# Substitutions in a minibinder against a cupin domain protein

The target was a cupin domain-containing protein from Sphingomonadales, and the binder was a helical miniprotein of 76 residues.

Target sequence: MTIVCFGSLDPAGVDAGPASDRIVSGDPRATLWVYHESEDGRFSAGVWQCTPGRWRIACEEQEYCHILSGSGAVISSDGRRFSITAGDQFVVPSGFVGEWEVVETMKKNWVVMLP

Starting binder sequence: SRKEAVRILERLFERLVEALEEELGGEEYREAYREMRRAFQALVVQVYRGQRPISVYLRQLERVFRRIVEEARRRR

The two are predicted to dock like this:
């Protein structure tokens, strides 16, 4: 068994963009790469990239995010805006309802725990 | 529910990797399986994020499978 380096694998990316009925503004286009998953599939880690836009989210997963580049915000359902930019690290807890906004094309490392 | 959607996606994954094993052997199959597994898990994450109907993810998984088989046939 060895460690998994994100730069050492070339995994298939998938379309991760929101459906049009969730988009608030822009034309966000996203790709998700998984570099690692646990044996039971509940823990996974990878990379995500998205072009500018704003869309509604309702998260069942718990997610740690580390923003590598770009800028934007997470907006809670009560309207509170949390600006995010390169270097920021945060957790989106399970059950979060709100919006994700990308202002400048954003790339992040992420870790997810599925329910 | 999203768990039910994941089970549907998983059933498709299982059928596709069975077909992949019939088409490929040995190390070629193992490499292709790893690629299919990564795509499948990425789509599972997307199901829990709830961004698109399940049919979008089913079609995407099928597309990955077809690319793998086509590439393998070119290499033979």
């Amino acid at each position: 068994m060895t460690i998994v380096c994100f730069g050492s694998l070339d995994p298939a990316g998938v379309d991760a963009g929101p459906a049009s009925d969730r988009i608030v503004s822009g034309d966000p286009r996203a790709t998700l790469w998984v570099y690692h998953e646990s044996e039971d599939g509940r823990f996974s880690a990878g990379v995500w990239q998205c072009t500018p836009g704003r869309w509604r989210i309702a998260c069942e997963e718990q997610e740690y995010c580390h923003i590598l580049s770009g800028s934007g915000a997470v907006i809670s359902s009560d309207g509170r805006r949390f600006s995010i930019t390169a270097g920021d690290q945060f957790v989106v807890p399970s059950g979060f309802v709100g919006e994700w906004e990308v202002v400048e094309t954003m790339k992040k490392n992420w870790v997810v725990m599925l329910p | 529910s999203r768990k039910e959607a994941v089970r549907i996606l998983e059933r498709l994954f299982e059928r596709l990797v069975e077909a992949l094993e019939e088409e490929l052997g040995g190390e070629e199959y193992r490499e292709a399986y790893r690629e299919m597994r990564r795509a499948f898990q990425a789509l599972v994450v997307q199901v829990y994020r709830g961004q698109r109907p399940i049919s979008v993810y089913l079609r995407q998984l099928e597309r990955v499978f077809r690319r793998i088989v086509e590439e393998a046939r070119r290499r033979r």

The site on the target combined hydrophobic strand residues, including Leu32, Val34, Trp110 and Val112, with a loop running from Leu9 to Ala19 and the acidic side chains of Glu37, Glu60, Glu61 and Glu63. The binder faced it mainly through helix 2 and the following loop, with further contacts from helices 1 and 3.

All structures and binding effects described here were computed, not measured. Each variant was made from the parent, the best design up to that point, and compared with it.

## A42Y

Carrying A42Y, the binder was predicted to interact far more weakly than the parent. Ala42, in helix 2, had rested against the target's Val14 and Val34. With tyrosine, no reliable complex could be modelled, probably because the ring could not fit a space occupied by a methyl group. The parent was kept.

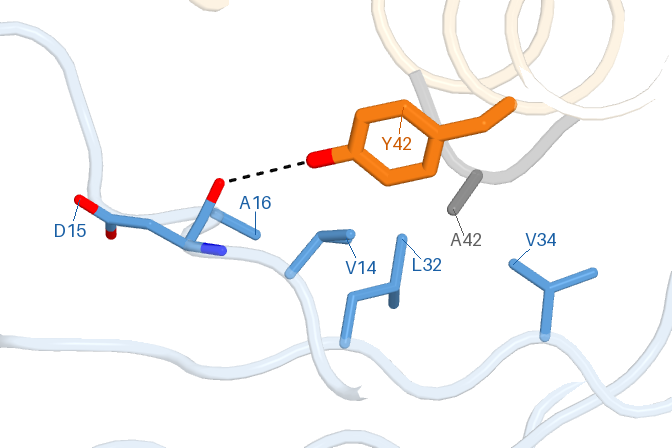
A42Y near target Val14 and Val34, with the old side chain gray, the new one orange and target residues blue. Only one of the repeated predictions is pictured each time, with dashes for its possible hydrogen bonds; the text counts only contacts that most of the models share.

## V45I

V45I was predicted to bind far more tightly and became the parent. Val45, in helix 2, had packed against the target's Leu32, whereas isoleucine reached Trp110 as well. Its extra carbon probably filled hydrophobic space that valine left open. The binder's Tyr48 also gained a backbone hydrogen bond with target Glu60, although Ala42 lost contact with target Val34.

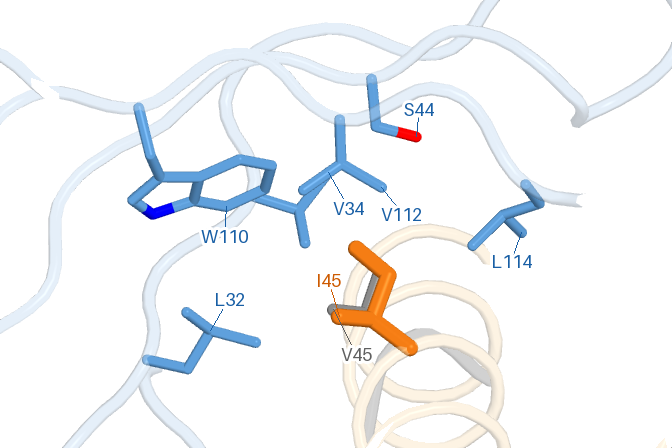
V45I near target Leu32, Trp110 and Val112.

## A42V

What A42V did to predicted binding was reduce it greatly, so alanine stayed. Valine kept the contact with target Val14 and added Leu32, but the binder's Gln41 lost its contacts with target Val34 and Ser44. Together with the tyrosine result, this suggested that extra bulk at position 42 kept helix 2 from seating properly.

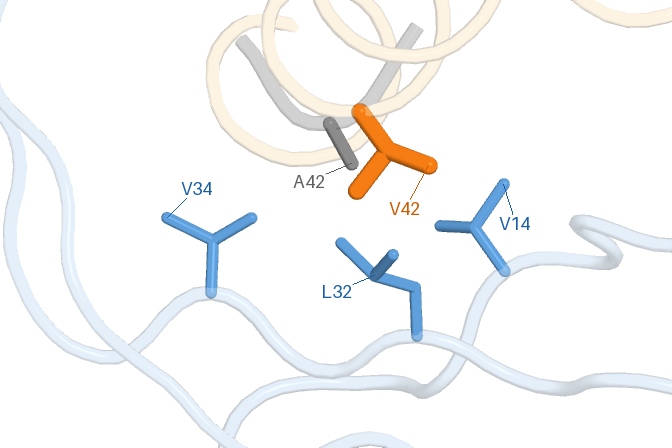
A42V near target Val14, Leu32 and Val34.

## R2A/R49Q/R52L

Weaker binding was computed for R2A/R49Q/R52L, and the parent remained. In helix 1, alanine gave up Arg2's salt bridge to target Glu60 and hydrogen bond to the Ala58 backbone. In helix 2, Gln49 replaced salt bridges to target Glu61 and Glu63 with hydrogen bonds. In the loop, Leu52 lost the arginine's bonds to target Asp15 and Gly17. Removing three positive charges from an acidic site was a plausible cause, but their separate costs were unknown.

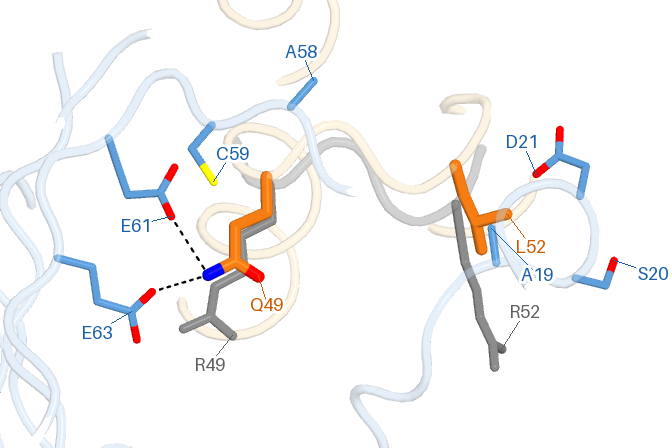
R49Q and R52L near target Ala19, Glu61 and Glu63.

## E35A/R37N/L43F

With E35A/R37N/L43F, the modelled interaction was far weaker, and the variant was dropped. In the parent's helix 2, Glu35 touched target Ala12, Arg37 formed a salt bridge with target Glu37, and Leu43 lay against target Val14. The variant had no dependable binding position, so neither the lost charge nor the larger ring could be singled out.

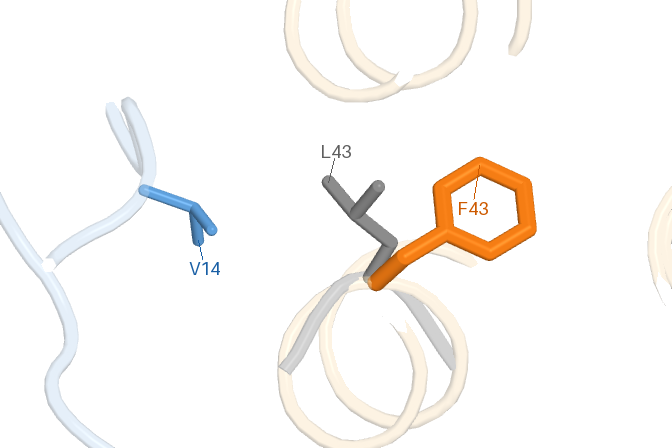
L43F near target Val14, with the variant laid onto the parent's pose.

## A39Y/Q41T/R49W

A39Y/R49W and Q41T, introduced together in helix 2, left the binder likely on par with the parent in the model, and none was kept. Tyr39 packed against target Val14, which alanine had only grazed. Thr41 kept its packing on target Val34 and Glu37 but lost hydrogen bonds to Gly41 and Ser44. Trp49 traded two salt bridges for contact with target Leu32 and a hydrogen bond to Glu61. Gains and losses may have cancelled.

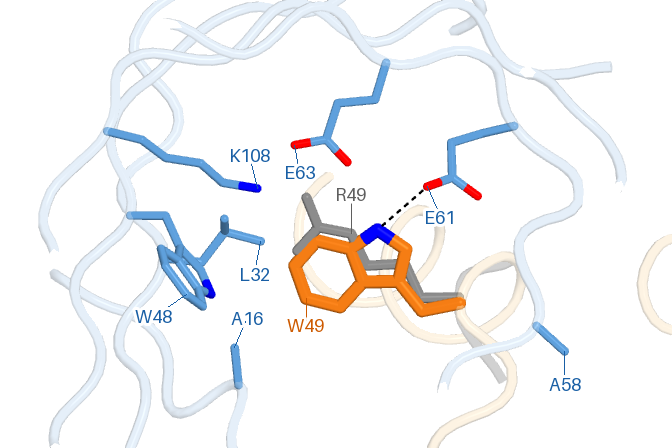
R49W near target Leu32, Glu61 and Glu63.

## Y48L/R52K/Q60N

The effect of Y48L/R52K/Q60N was a large drop in predicted binding, so the parent stood. Tyr48, in helix 2, had covered the target's Leu114 and Pro115. Arg52 had paired with target Asp15, and Gln60, in helix 3, had hydrogen-bonded to that aspartate's backbone. All three replacements were smaller and may have fallen short of their partners, but no trustworthy complex emerged to show this.

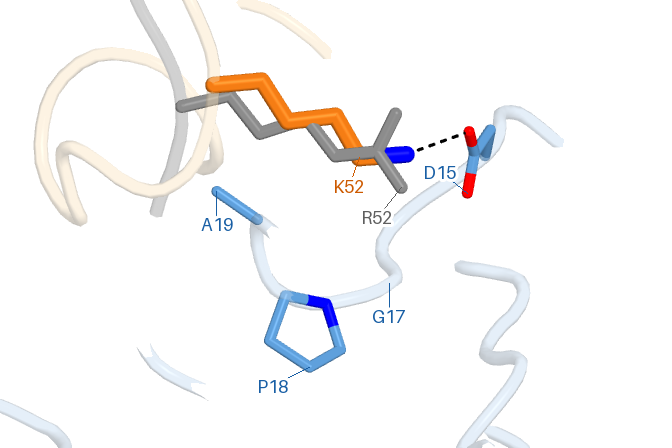
R52K near target Asp15, Gly17 and Ala19.

## R49H

Essentially unaltered binding was computed for R49H, which was not adopted. Histidine lost the salt bridges to target Glu61 and Glu63, but hydrogen-bonded to Glu61 and touched Ile57. It also removed a positive charge from beside the target's Lys108. Relief of that repulsion may have offset the lost ion pairs.

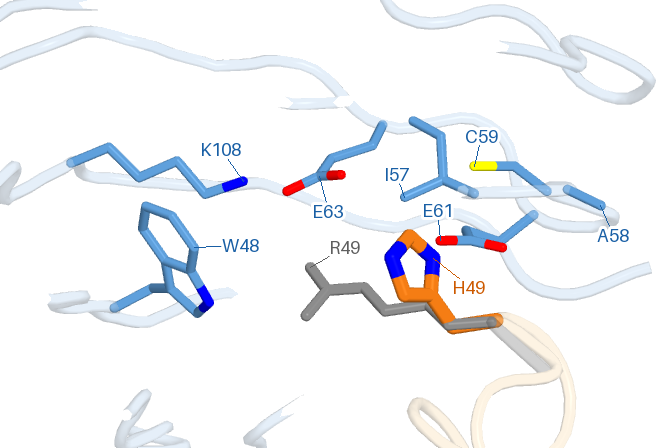
R49H near target Ile57, Glu61, Glu63 and Lys108.

## R2Q/I45T/R52L

Carrying R2Q/I45T/R52L, the binder was expected to interact far more weakly, and the parent was retained. No convincing complex was obtained. The substitutions removed the charges that had paired with target Glu60 and Asp15 and put a small, polar threonine where isoleucine had met Leu32 and Trp110. Any of these could have contributed.

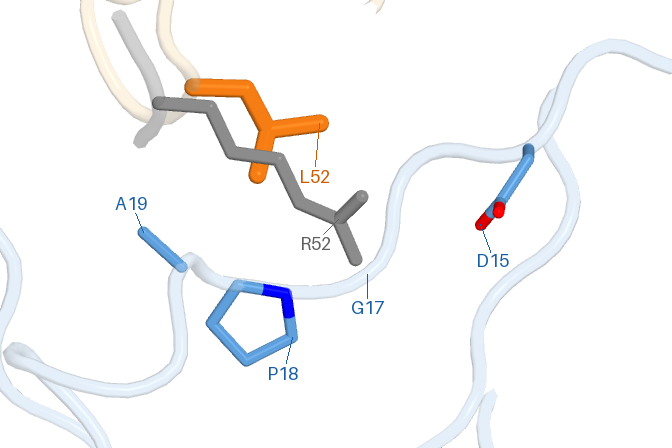
R52L near target Asp15, Gly17 and Ala19.

## Q41K

Q41K was predicted to bind far more loosely and was discarded. Lysine kept the glutamine's contacts with target Glu37 and Gly41 but lost those with Val34 and Ser44. Threonine had also lost the Ser44 hydrogen bond, in a combination that was tolerated, so the greater length or positive charge of lysine was a likelier cause.

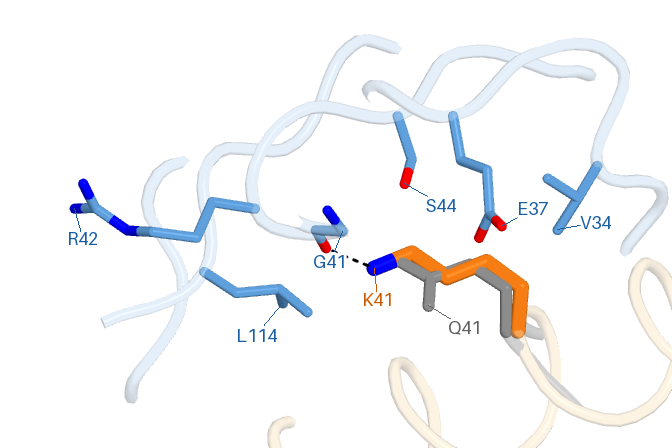
Q41K near target Val34, Glu37, Gly41 and Ser44.

## Q60M

Q60M improved predicted binding and became the parent. Methionine still packed against target Asp15, but lost the glutamine's hydrogen bond to that residue's backbone and its contact with Val14. A few contacts elsewhere disappeared too. The contacts did not explain the gain, although methionine's preference for helices may have helped.

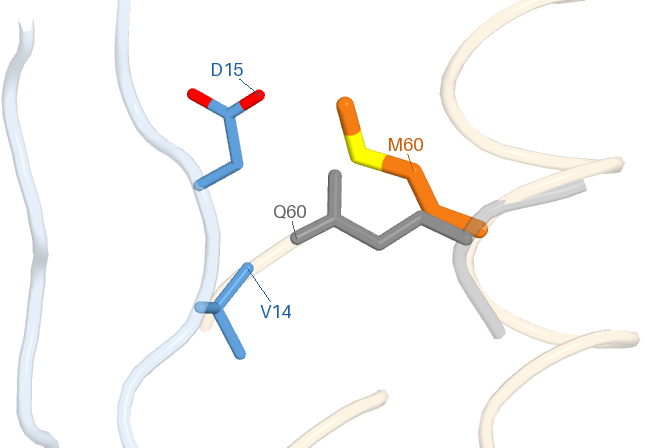
Q60M near target Val14 and Asp15.

## R7E

Binding computed for R7E was about the same as the parent's, and arginine stayed. Neither side chain at this helix 1 position made a lasting contact with the target, which probably explained why reversing the charge mattered so little.

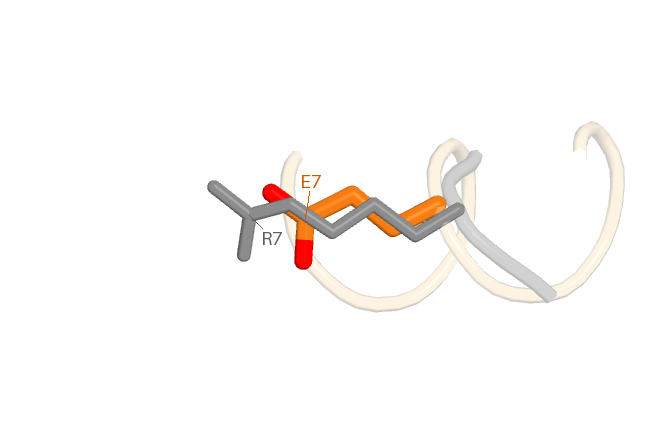
R7E, with no target residue close enough to be drawn.

## I45V

With I45V, the predicted interaction was far weaker, so isoleucine was retained. Valine still touched target Leu32 but no longer reached Trp110. This reversal of the earlier substitution supported the inference that one additional carbon filled an important hydrophobic space.

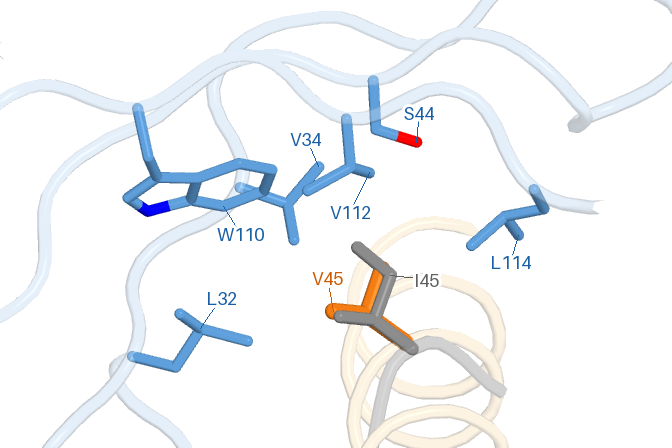
I45V near target Leu32, Trp110 and Val112.

## R2H

R2H left the binder likely far looser than the parent in the model and was not kept. Histidine hydrogen-bonded to target Glu60 but lost the salt bridge and the bond to the Ala58 backbone. The binder's Tyr48 also lost its backbone bond with Glu60. Arginine's reach and charge apparently secured this part of the interface, despite the like charge of target Arg22 nearby.

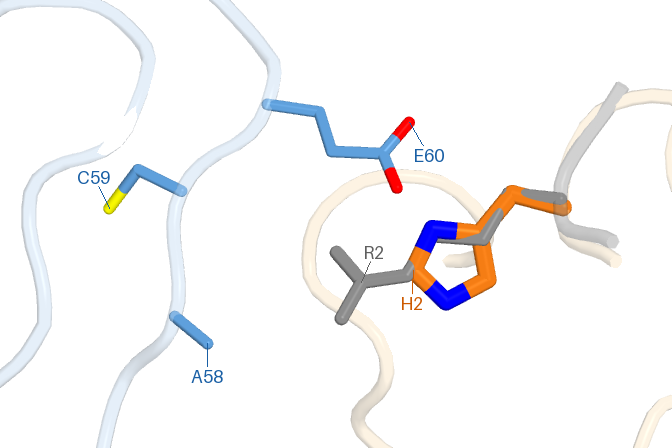
R2H near target Ala58, Cys59 and Glu60.

## A39S/R49Q/Q51L

A39S/R49Q/Q51L strengthened predicted binding, and all three substitutions passed into the new parent. Ser39, like alanine, scarcely met target Val14. Gln49 exchanged its salt bridges for a hydrogen bond and packing with target Glu61, removing the charge near Lys108. In the loop, Leu51 preserved the backbone bond with target Ala19 and offered Pro18 a nonpolar partner. No substitution could be credited individually.

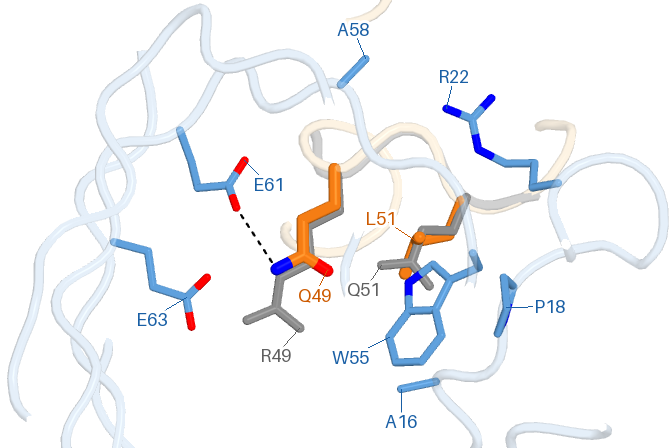
Q51L and R49Q near target Pro18, Glu61 and Glu63.

## R52K

Computed binding was essentially unchanged by R52K, and the parent was kept. Lysine reproduced the salt bridge to target Asp15, the hydrogen bond to the Gly17 backbone and the packing on Ala19. Either long, positive side chain seemed adequate, which pointed to Y48L or Q60N as the likelier source of the loss with Y48L/R52K/Q60N.

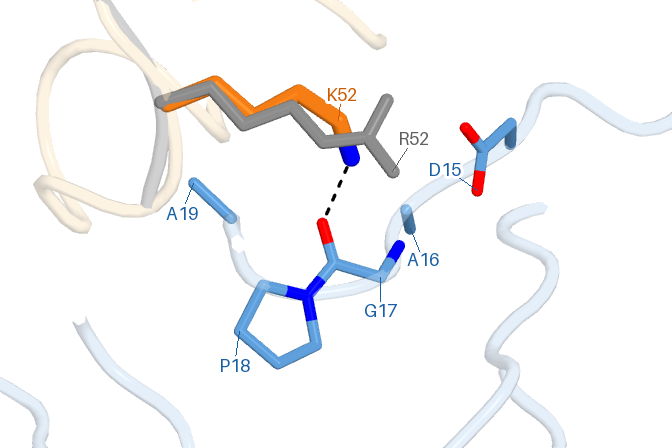
R52K near target Asp15, Gly17 and Ala19.

## The final design

The best design carried A39S/V45I/R49Q/Q51L/Q60M. It formed a confidently modelled interface and was predicted to bind far better than the starting design.

Final binder sequence: SRKEAVRILERLFERLVEALEEELGGEEYREAYREMRRSFQALVIQVYQGLRPISVYLRMLERVFRRIVEEARRRR

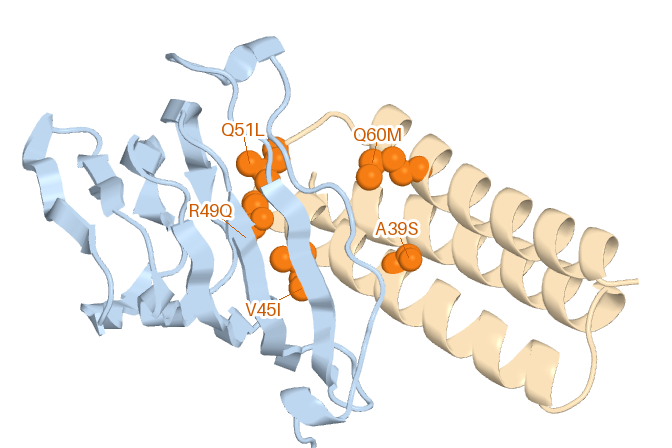
The final complex, with the target pale blue, the binder pale orange and side chains differing from the start as orange spheres.

## What this target wants from a binder

The predictions favored a close hydrophobic fit along helix 2. Binder position 45 did best with isoleucine, which in the final complex lay against target Trp110 and Val112. Position 42 favored a small alanine against target Val14. Tyr48, over target Leu114 and Pro115, appeared worth preserving, although it was never replaced alone.

Around this core, the predictions favored arginine at position 2 for target Glu60, arginine or lysine at 52 for target Asp15, and glutamine at 41 for target Gly41 and Ser44. Arg37 retained its salt bridge to target Glu37 but was not tested separately. Position 49 did not need a charge, and every side chain tried there kept a polar contact with target Glu61. Methionine was preferred to glutamine at 60, while Ser39 and Leu51 were supported only in combination with Gln49.

The changes to avoid, according to the predictions, were added bulk at position 42, a smaller side chain at 45, lysine at 41 and loss of the arginine at 2.